Redesigning a minibinder against a DUF3558 domain-containing protein

The target is a DUF3558 domain-containing protein from Virgisporangium aliadipatigenens.

Target sequence: MLTLLALAACSEPEPSAPSTKDNAPVASAPASEPARHPPAPSGPTPAAAAGKSVPTCTKGLAFDLAKDWKPRPVPDDTKEFDVAGNHPVCEVDGKPAGLIGFMRVYVSPKQPQAALEAQVGTAKATYSEVTVGRAAGVEAVWTDTKGAPVRAFAVQGGTGSVLLVWGGLDAEEHEGGRPAYELAKRTAVPL
Starting binder sequence: MSLKIIKRKIKKLFKKYKDEIDLRPEDIFTAKVGGEEHTLVLFLDLEGNKYIFNADTDELVKLPQ

The predicted pose of the binder on its target:
């Protein structure tokens, strides 16, 4: 059966629908302006973040520390706590703020998205573009193998990237520490 | 064991040892002890020493290193 005939009639390739309307600047622009919106306002500072800038992590990342969170040394032999090539360099402890968990800073030779994917492992994460301090970065939110929520951000730093990871044991803990995580994200500067 | 109970036991350890050991929970897992599943918590201190807390027996044991 030859159906070559339809060539002409259905020529429709193009739909050029013009309706472009306006010159509207492309909206999705991108989100784009990511970094461009430099620190926004440190507007609503949560009460837990009434603290000050603290040079807590001399490696990897500087950020403001929420009230009562305390920097904690990383143990001398930290190789067993590497996560898929991401190396821990600093912790801040939520115990003085009444939590059980801690935030941990990692450095990675990978670029930010890849470093976050390594941290997430085989779990399914939601990734989004975010502003980290004054820079464009990425964030992942997932559930670990024990059912606990986890989130992390990553930003370019040095020759690779720097990550900060917050988990907690369950959703209640995770939300209890979320203000400290968000403060760190808003104020972070890669070192 | 429910996570609410485990969290309560961990905070009790924080209070009990607050002047002796700065315990940081690193992992929570289950293992068989005497043929029963028990909930265990791995802690580290500031020097990297490891401790296992058995939430079913309420015992804290320092691991050799």
């Amino acid at each position: 059966m030859l159906t070559l005939l339809a060539l002409a009639a259905c020529s429709e390739p193009e739909p050029s629908a013009p309706s472009t309307k306006d010159n509207a600047p492309v909206a999705s622009a991108p989100a784009s302006e990511p970094a461009r919106h430099p620190p926004a306002p440190s507007g609503p500072t949560p009460a837990a973040a009434a603290g000050k800038s603290v040079p807590t992590c001399t490696k990897g990342l500087a950020f403001d520390l929420a009230k009562d969170w305390k920097p904690r040394p990383v143990p001398d032999d930290t190789k067993e706590f590497d996560v898929a090539g991401n190396h821990p360099v600093c912790e801040v402890d939520g115990k003085p703020a009444g939590l059980i968990g801690f935030m941990r800073v990692y450095v990675s030779p990978k670029q930010p998205q890849a470093a976050l994917e390594a941290q997430v492992g085989t779990a399914k994460a939601t990734y989004s573009e975010v502003t980290v301090g004054r820079a464009a970065g990425v964030e992942a939110v997932w559930t670990d193998t024990k059912g606990a929520p986890v989130r992390a951000f990553a930003v370019q730093g040095g020759t690779g990237s720097v990550l900060l990871v917050w988990g907690g044991l369950d959703a209640e803990e995770h939300e209890g520490g979320r203000p400290a995580y968000e403060l760190a994200k808003r104020t972070a500067v890669p070192l | 064991m429910s996570l609410k109970i485990i969290k309560r036991k961990i905070k009790k350890l924080f209070k009990k040892y607050k002047d002796e050991i700065d315990l940081r929970p690193e992992d929570i897992f289950t293992a068989k002890v005497g043929g029963e599943e028990h909930t265990l918590v791995l802690f580290l201190d500031l020097e990297g020493n490891k401790y296992i807390f058995n939430a079913d027996t309420d015992e804290l044991v320092k691991l050799p290193q």

The structures are computed models, and the effect of each sequence change was read from how favourably a structure prediction model judged the interface; nothing here was measured.

1. K7Q, R24I and E26R, made together in the starting design: predicted classification, strongly affinity-reducing. The starting design remained the reference. In it, K7 on the binder's first helix formed salt bridges with target D170 and E172. On the first strand, R24 paired with target E91 but lay close to the like charges of R72 and R104, while E26 paired with R104. The model could not place the variant reliably, so its new contacts are unknown. One likely factor is E26R, which would set a positive charge against R104.

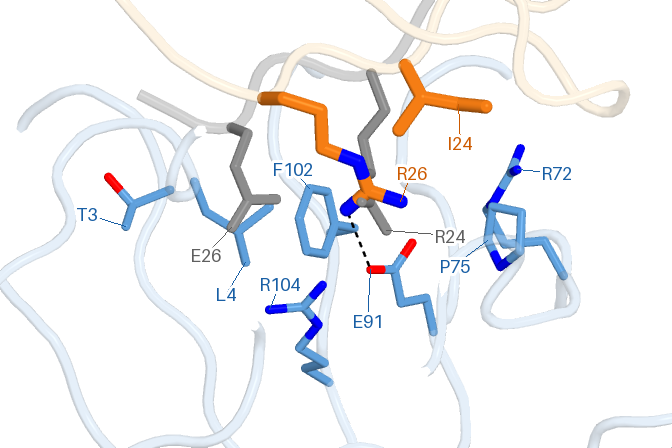
Replacements R24I and E26R near target residues R72, E91, F102 and R104, with the old side chains in gray, the new ones in orange and the target's residues in blue. Each close-up shows one of several predicted models, with close polar atoms joined by dashes; the description keeps to bonds found in a majority of the models.

2. P25E, E26A, I28E and L46F in the binder: likely a far poorer binder than the reference, which was kept. On the first strand, P25 had rested against target I100 and I28 against target L169, both nonpolar contacts. E26 had its salt bridge with target R104, and L46, in a loop, touched target R72 and P73. Again the model gave no dependable placement. A plausible reason is that P25E and I28E brought negative charge to nonpolar surroundings, though four replacements came at once.

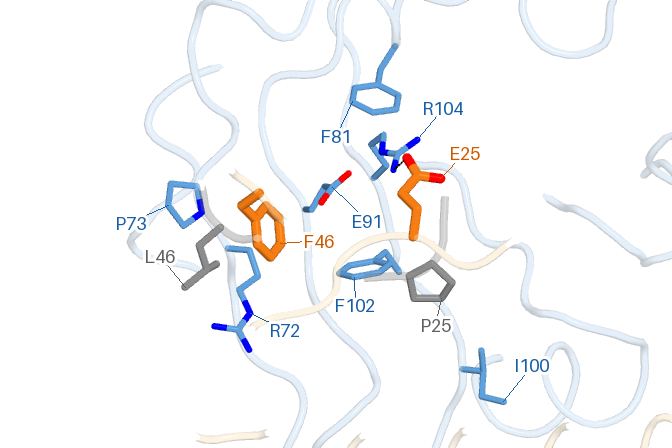
Replacements P25E and L46F near target residues R72, P73, I100 and F102.

3. Bottom line on F14L, P25L and L46F: poorer predicted binding, so the reference did not change. The replaced side chains kept their neighbors. L14, on the helix, still met target K95 and I100; L25 met I100 and added L169; F46 still lay against R72 and P73. The losses were elsewhere: as the pose shifted, the backbone of binder D22 gave up its hydrogen bond to target R72, and binder R24 moved off R72. The weaker prediction may reflect that loosening around R72, but the contacts do not show which replacement caused it.

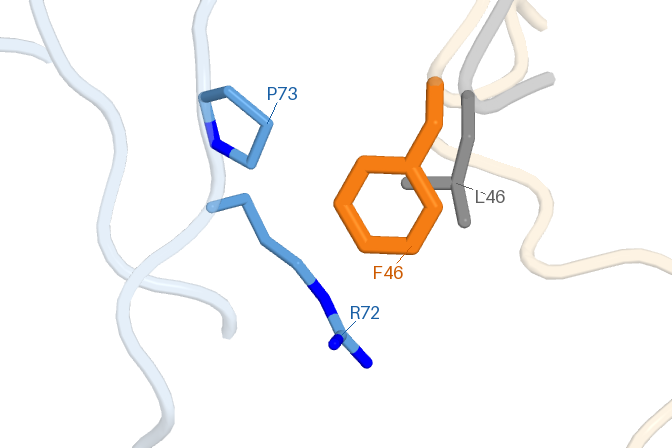
Replacement L46F beside target residues R72 and P73.

4. For binding to the target, K18Y, L23K and E26Q were predicted to be harmful, and the reference stood. Y18, in a loop, gained contact with target P96. K23 lost the backbone hydrogen bond that L23 had made to target K95, and Q26 lost both the salt bridge with target R104 and the contact with F81. Binder K7 and K11 gained contacts with target E173 in the shifted pose, evidently without making up the difference. The likeliest weakness is Q26, which is uncharged and cannot form a salt bridge with R104.

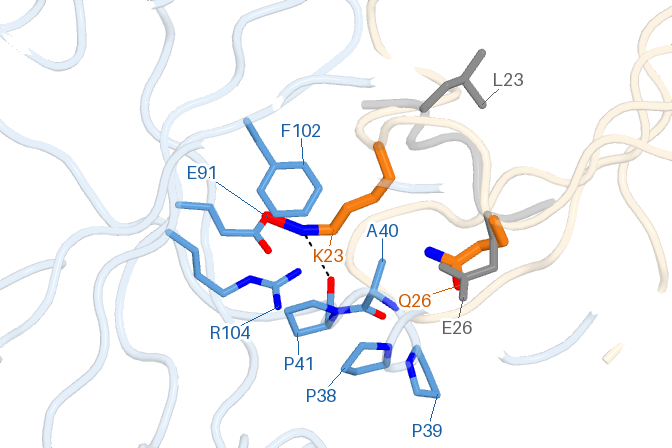
Replacements L23K and E26Q near target residues E91, F102 and R104, with the old binder laid onto the new pose.

5. D22S, L23K and D27R are worth a look, because together they were predicted to impair binding to the target; the reference was unchanged. K23 did well by itself, forming a salt bridge with target E91 and touching D93, K95 and F102. But D22, in the loop before the first strand, had paired with target R72 and K95, and S22 made no lasting contact. D27 had paired with target K146, which R27 only grazed. The probable cost was the loss of two negative side chains that faced positive target residues.

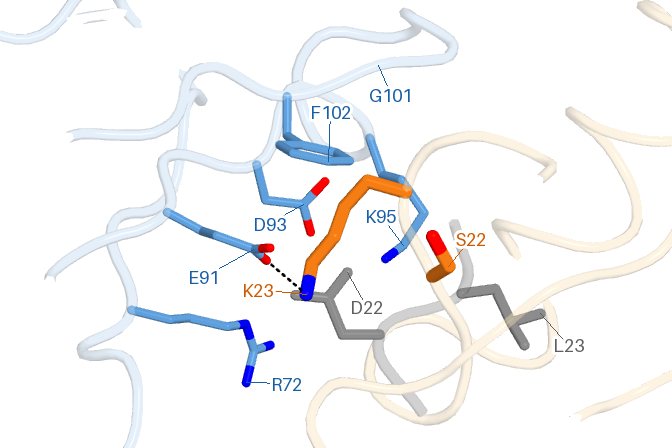
Replacements D22S and L23K near target residues R72, E91, D93, K95 and F102, with the old binder laid onto the new pose.

6. R24M, P25A and L46E: predicted classification, affinity-enhancing. This variant became the new reference. M24 gave up the salt bridge with target E91 but settled against R72, D93 and F102. A25 was left with only light contact to target I100 and F102, and E46 with light contact to R72 and P75. A likely contributor is the removal of R24's positive charge from beside target R72 and R104, although the three replacements were not tested apart.

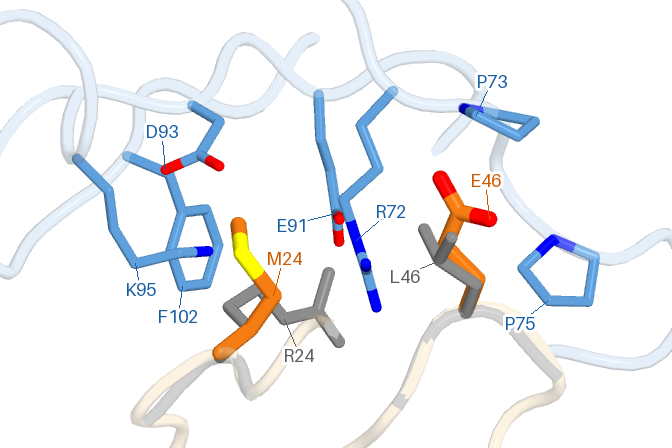
Replacements R24M and L46E near target residues R72, P75, E91, D93 and F102.

7. K7V, D22K, A25M and E26M in the binder: likely a much poorer binder than the reference, which was retained. V7 still touched target I100, L169, D170 and E173, and M26 touched F81 and E91, so nonpolar contact was not lacking. What went missing was charge pairing: K7 with target D170 and E172, D22 with R72 and K95, and E26 with R104. That shared loss is the most plausible explanation, and K22 also brought a positive charge near R72.

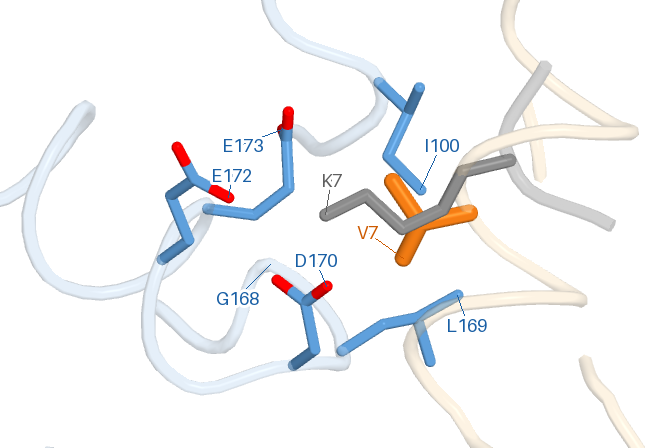
Replacement K7V near target residues I100, L169, D170, E172 and E173.

8. Bottom line on K7T and K11M: much poorer predicted binding, and no change of reference. T7 kept contact with target I100 but lost D170 and E172. M11, one helical turn further along, met target K95 and I100 but lost the hydrogen bond that the K11 side chain had made to the backbone of G98. The pose shifted too, and binder D22 lost its salt bridge with K95. Both replacements removed a positive charge from the helix, and at position 7 this probably mattered, since acidic target residues lie opposite.

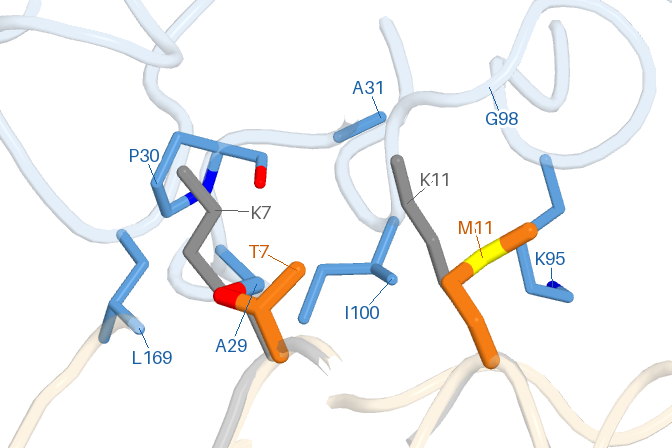
Replacements K7T and K11M near target residues K95, G98, I100 and L169, with the old binder laid onto the new pose.

9. For binding to the target, I10Q, E26R, L44Y and D45E were predicted to be very harmful, leaving the reference in place. In the reference, I10 on the helix touched target I100, E26 paired with R104, L44 on the second strand lay against F81, and the backbone of D45 bonded to R72. The variant's pose was too uncertain to show what replaced these contacts. As in the first variant, E26R would have put like charge near R104, a plausible but unisolated cause.

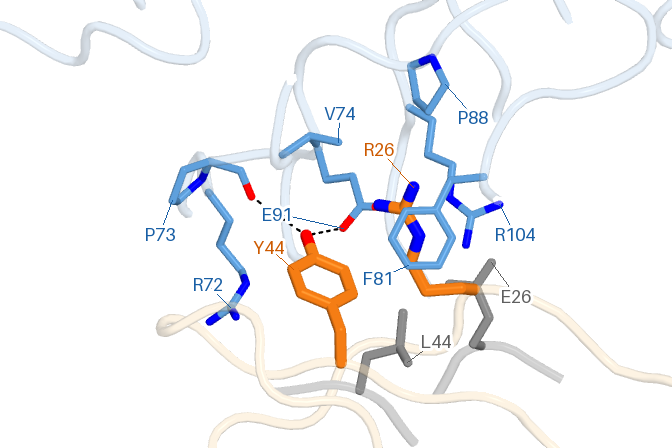
Replacements E26R and L44Y near target residues R72, F81, E91 and R104.

10. L3F, F14K, L23M and K50R are worth a look, because together they were predicted to impair binding to the target severely. The reference held. L3 had touched target L169 and D170, F14 had covered K95 and I100, the backbone of L23 had bonded to K95, and K50 had paired with E80. No trustworthy pose emerged. K50R keeps its charge, so a likelier problem is F14K, which exchanges an aromatic ring for a positive charge beside target K95.

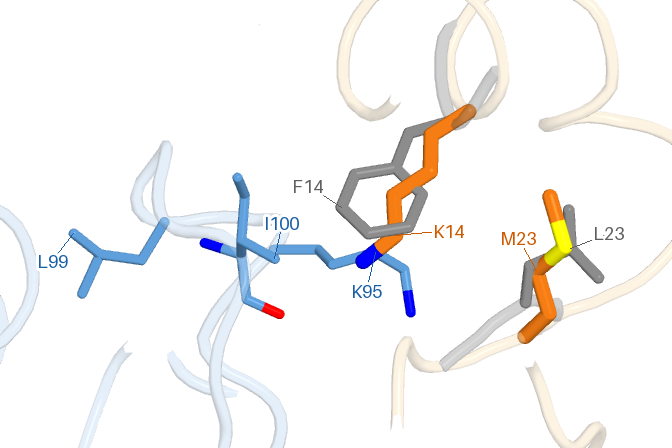
Replacements F14K and L23M near target residues K95, L99 and I100, with the variant laid onto the earlier design's pose.

11. L44K and N54D: predicted classification, affinity-enhancing. The variant became the reference. K44 kept L44's contact with target F81 and added a salt bridge with E91, while also coming close to the like charges of R72 and R104. Position 54, on the third strand, had no lasting target contact before or after. The new pairing with E91 may account for the gain.

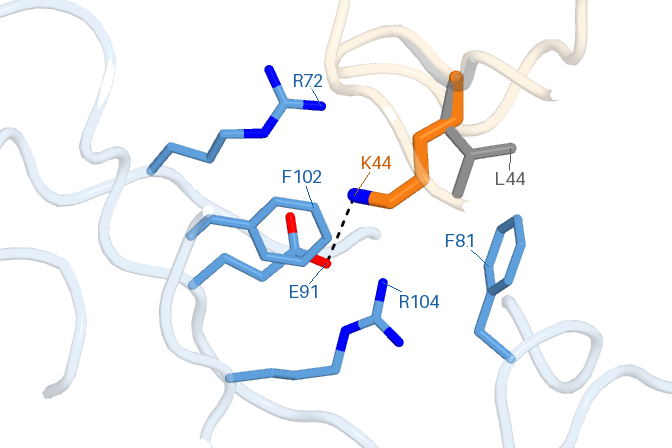
Replacement L44K near target residues R72, F81, E91, F102 and R104, with the old binder laid onto the new pose.

12. F14D, L42I, E46W and V61R in the binder: likely a far poorer binder than the reference, which was not replaced. The variant took a different pose. W46 spread across target V74, P75, T78, F81, P88, E91 and R104, and D14 paired with R72 and K95, but D14 no longer touched I100. Positions 42 and 61 made no lasting contact. More contact at position 46 clearly did not secure a better prediction; losing F14's nonpolar surface may have counted against it.

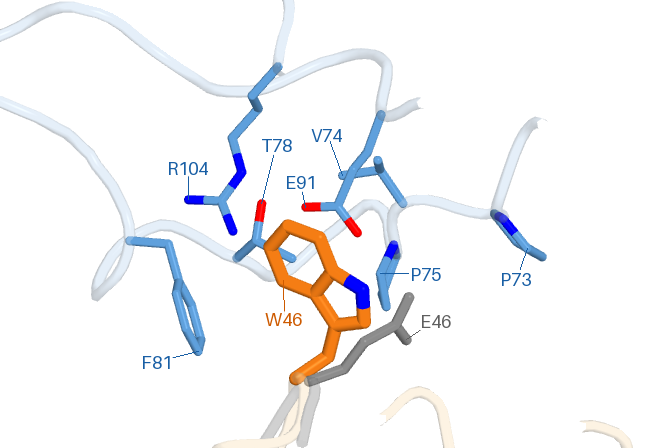
Replacement E46W near target residues V74, P75, F81, E91 and R104, with the old binder laid onto the new pose.

13. Bottom line on S2K, K18E and L40M: predicted binding essentially unaffected, so the reference was kept. None of these three binder positions had a lasting target contact before or after replacement, which probably explains the small effect, even with charge changed at two of them.

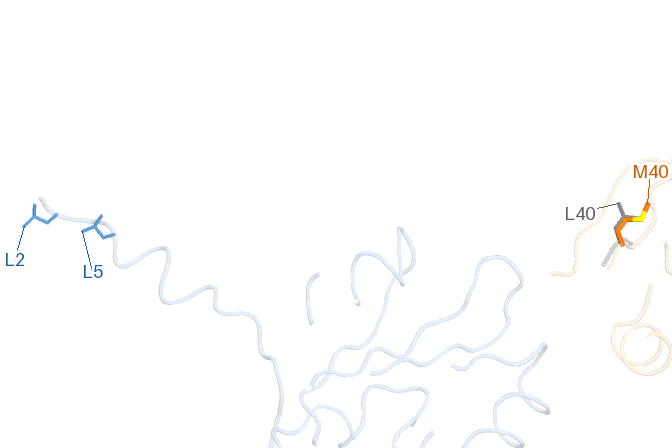
Replacement L40M, with target residues L2 and L5 drawn.

14. For binding to the target, L3M, T30R, K44F and I52M were predicted to be beneficial, and the variant became the reference. M3 kept contact with target D170, while positions 30 and 52 had no lasting contact. F44 gave up K44's salt bridge with target E91, but also its closeness to R72 and R104, and now lay against F81, E91 and F102. An aromatic side chain beside two target phenylalanines is a plausible source of the gain.

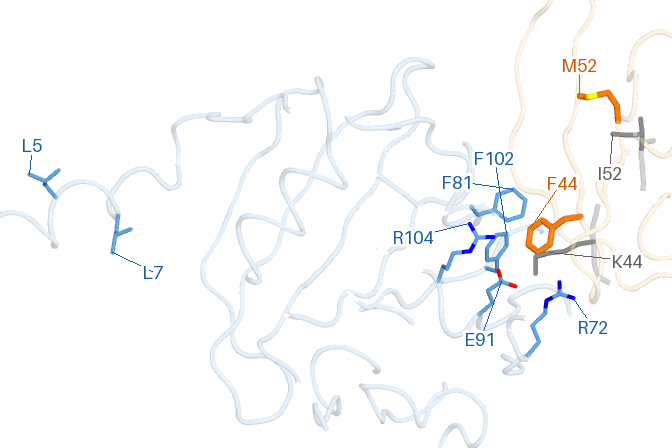
Replacements K44F and I52M near target residues F81, E91, F102 and R104.

15. M24T, E26F and E47P are worth a look, because together they were predicted to impair binding to the target greatly. The reference remained. T24 gained a hydrogen bond to target R72 but lost D93. F26 kept F81 but lost the salt bridge with R104, and in the shifted pose binder F44 drew away from E91 and F102. F26 has no charge to offer R104, which is one likely reason.

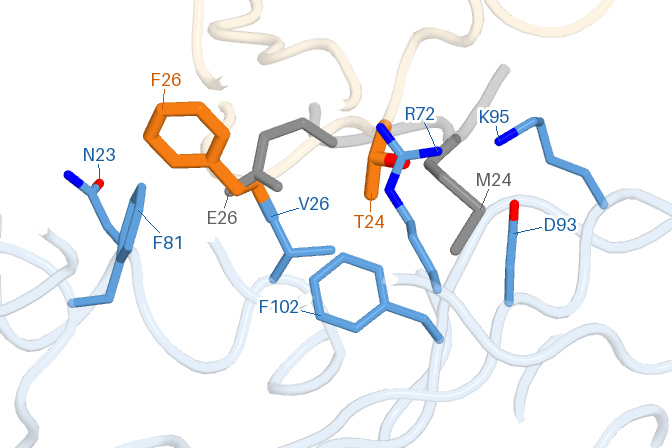
Replacements M24T and E26F near target residues R72, F81, D93 and F102.

16. L23F, M24Q and A25V: predicted classification, strongly affinity-reducing, and the reference was kept. F23 preserved the backbone hydrogen bond to target K95. Q24 added a hydrogen bond to K95 and kept R72 and F102, though not D93, and V25 settled against I100. These contacts do not explain so large a drop.

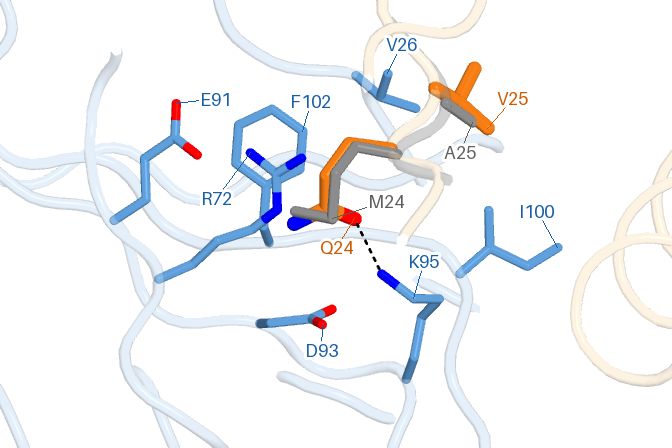
Replacements M24Q and A25V near target residues R72, D93, K95, I100 and F102, with the old binder laid onto the new pose.

The best design overall was therefore the variant with L3M, T30R, K44F and I52M, built on the two earlier improvements. It was predicted to bind far better than the starting design.

Final binder sequence: MSMKIIKRKIKKLFKKYKDEIDLMAEDIFRAKVGGEEHTLVLFFDEEGNKYMFDADTDELVKLPQ

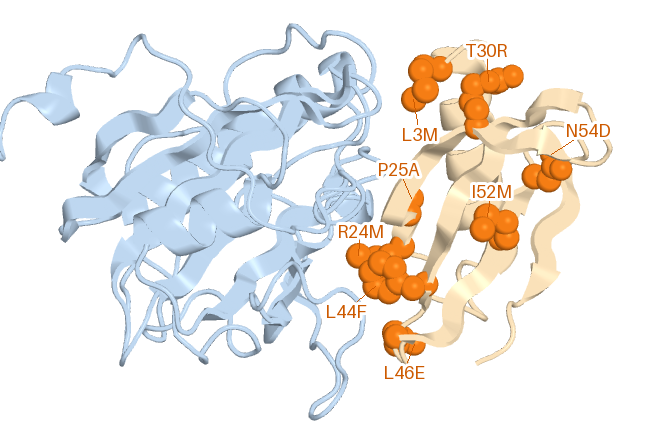
The whole final complex, with the target in pale blue, the binder in pale orange and the side chains that differ from the start as orange spheres.

What does this target want from a binder? The predictions favor charge pairing around a nonpolar center. They favor lysine at position 7, facing target D170 and E172, and acidic residues at 22 and 26, facing R72, K95 and R104; every variant that changed one of these three scored worse, though always alongside other replacements. Position 14 appears to want phenylalanine against K95 and I100, since leucine, lysine and aspartate all came with losses. Position 44 suits phenylalanine near F81 and F102, with lysine a workable step on the way; tyrosine appeared only in a failed group. At 24, methionine did better than the arginine, threonine or glutamine compared with it, again in company. Position 25 seems best small, and glutamate at 46 fared better than large aromatics. The things to avoid are positive charge near R104, negative charge facing I100 or L169, and trading a salt bridge for nonpolar contact at positions 7 or 26.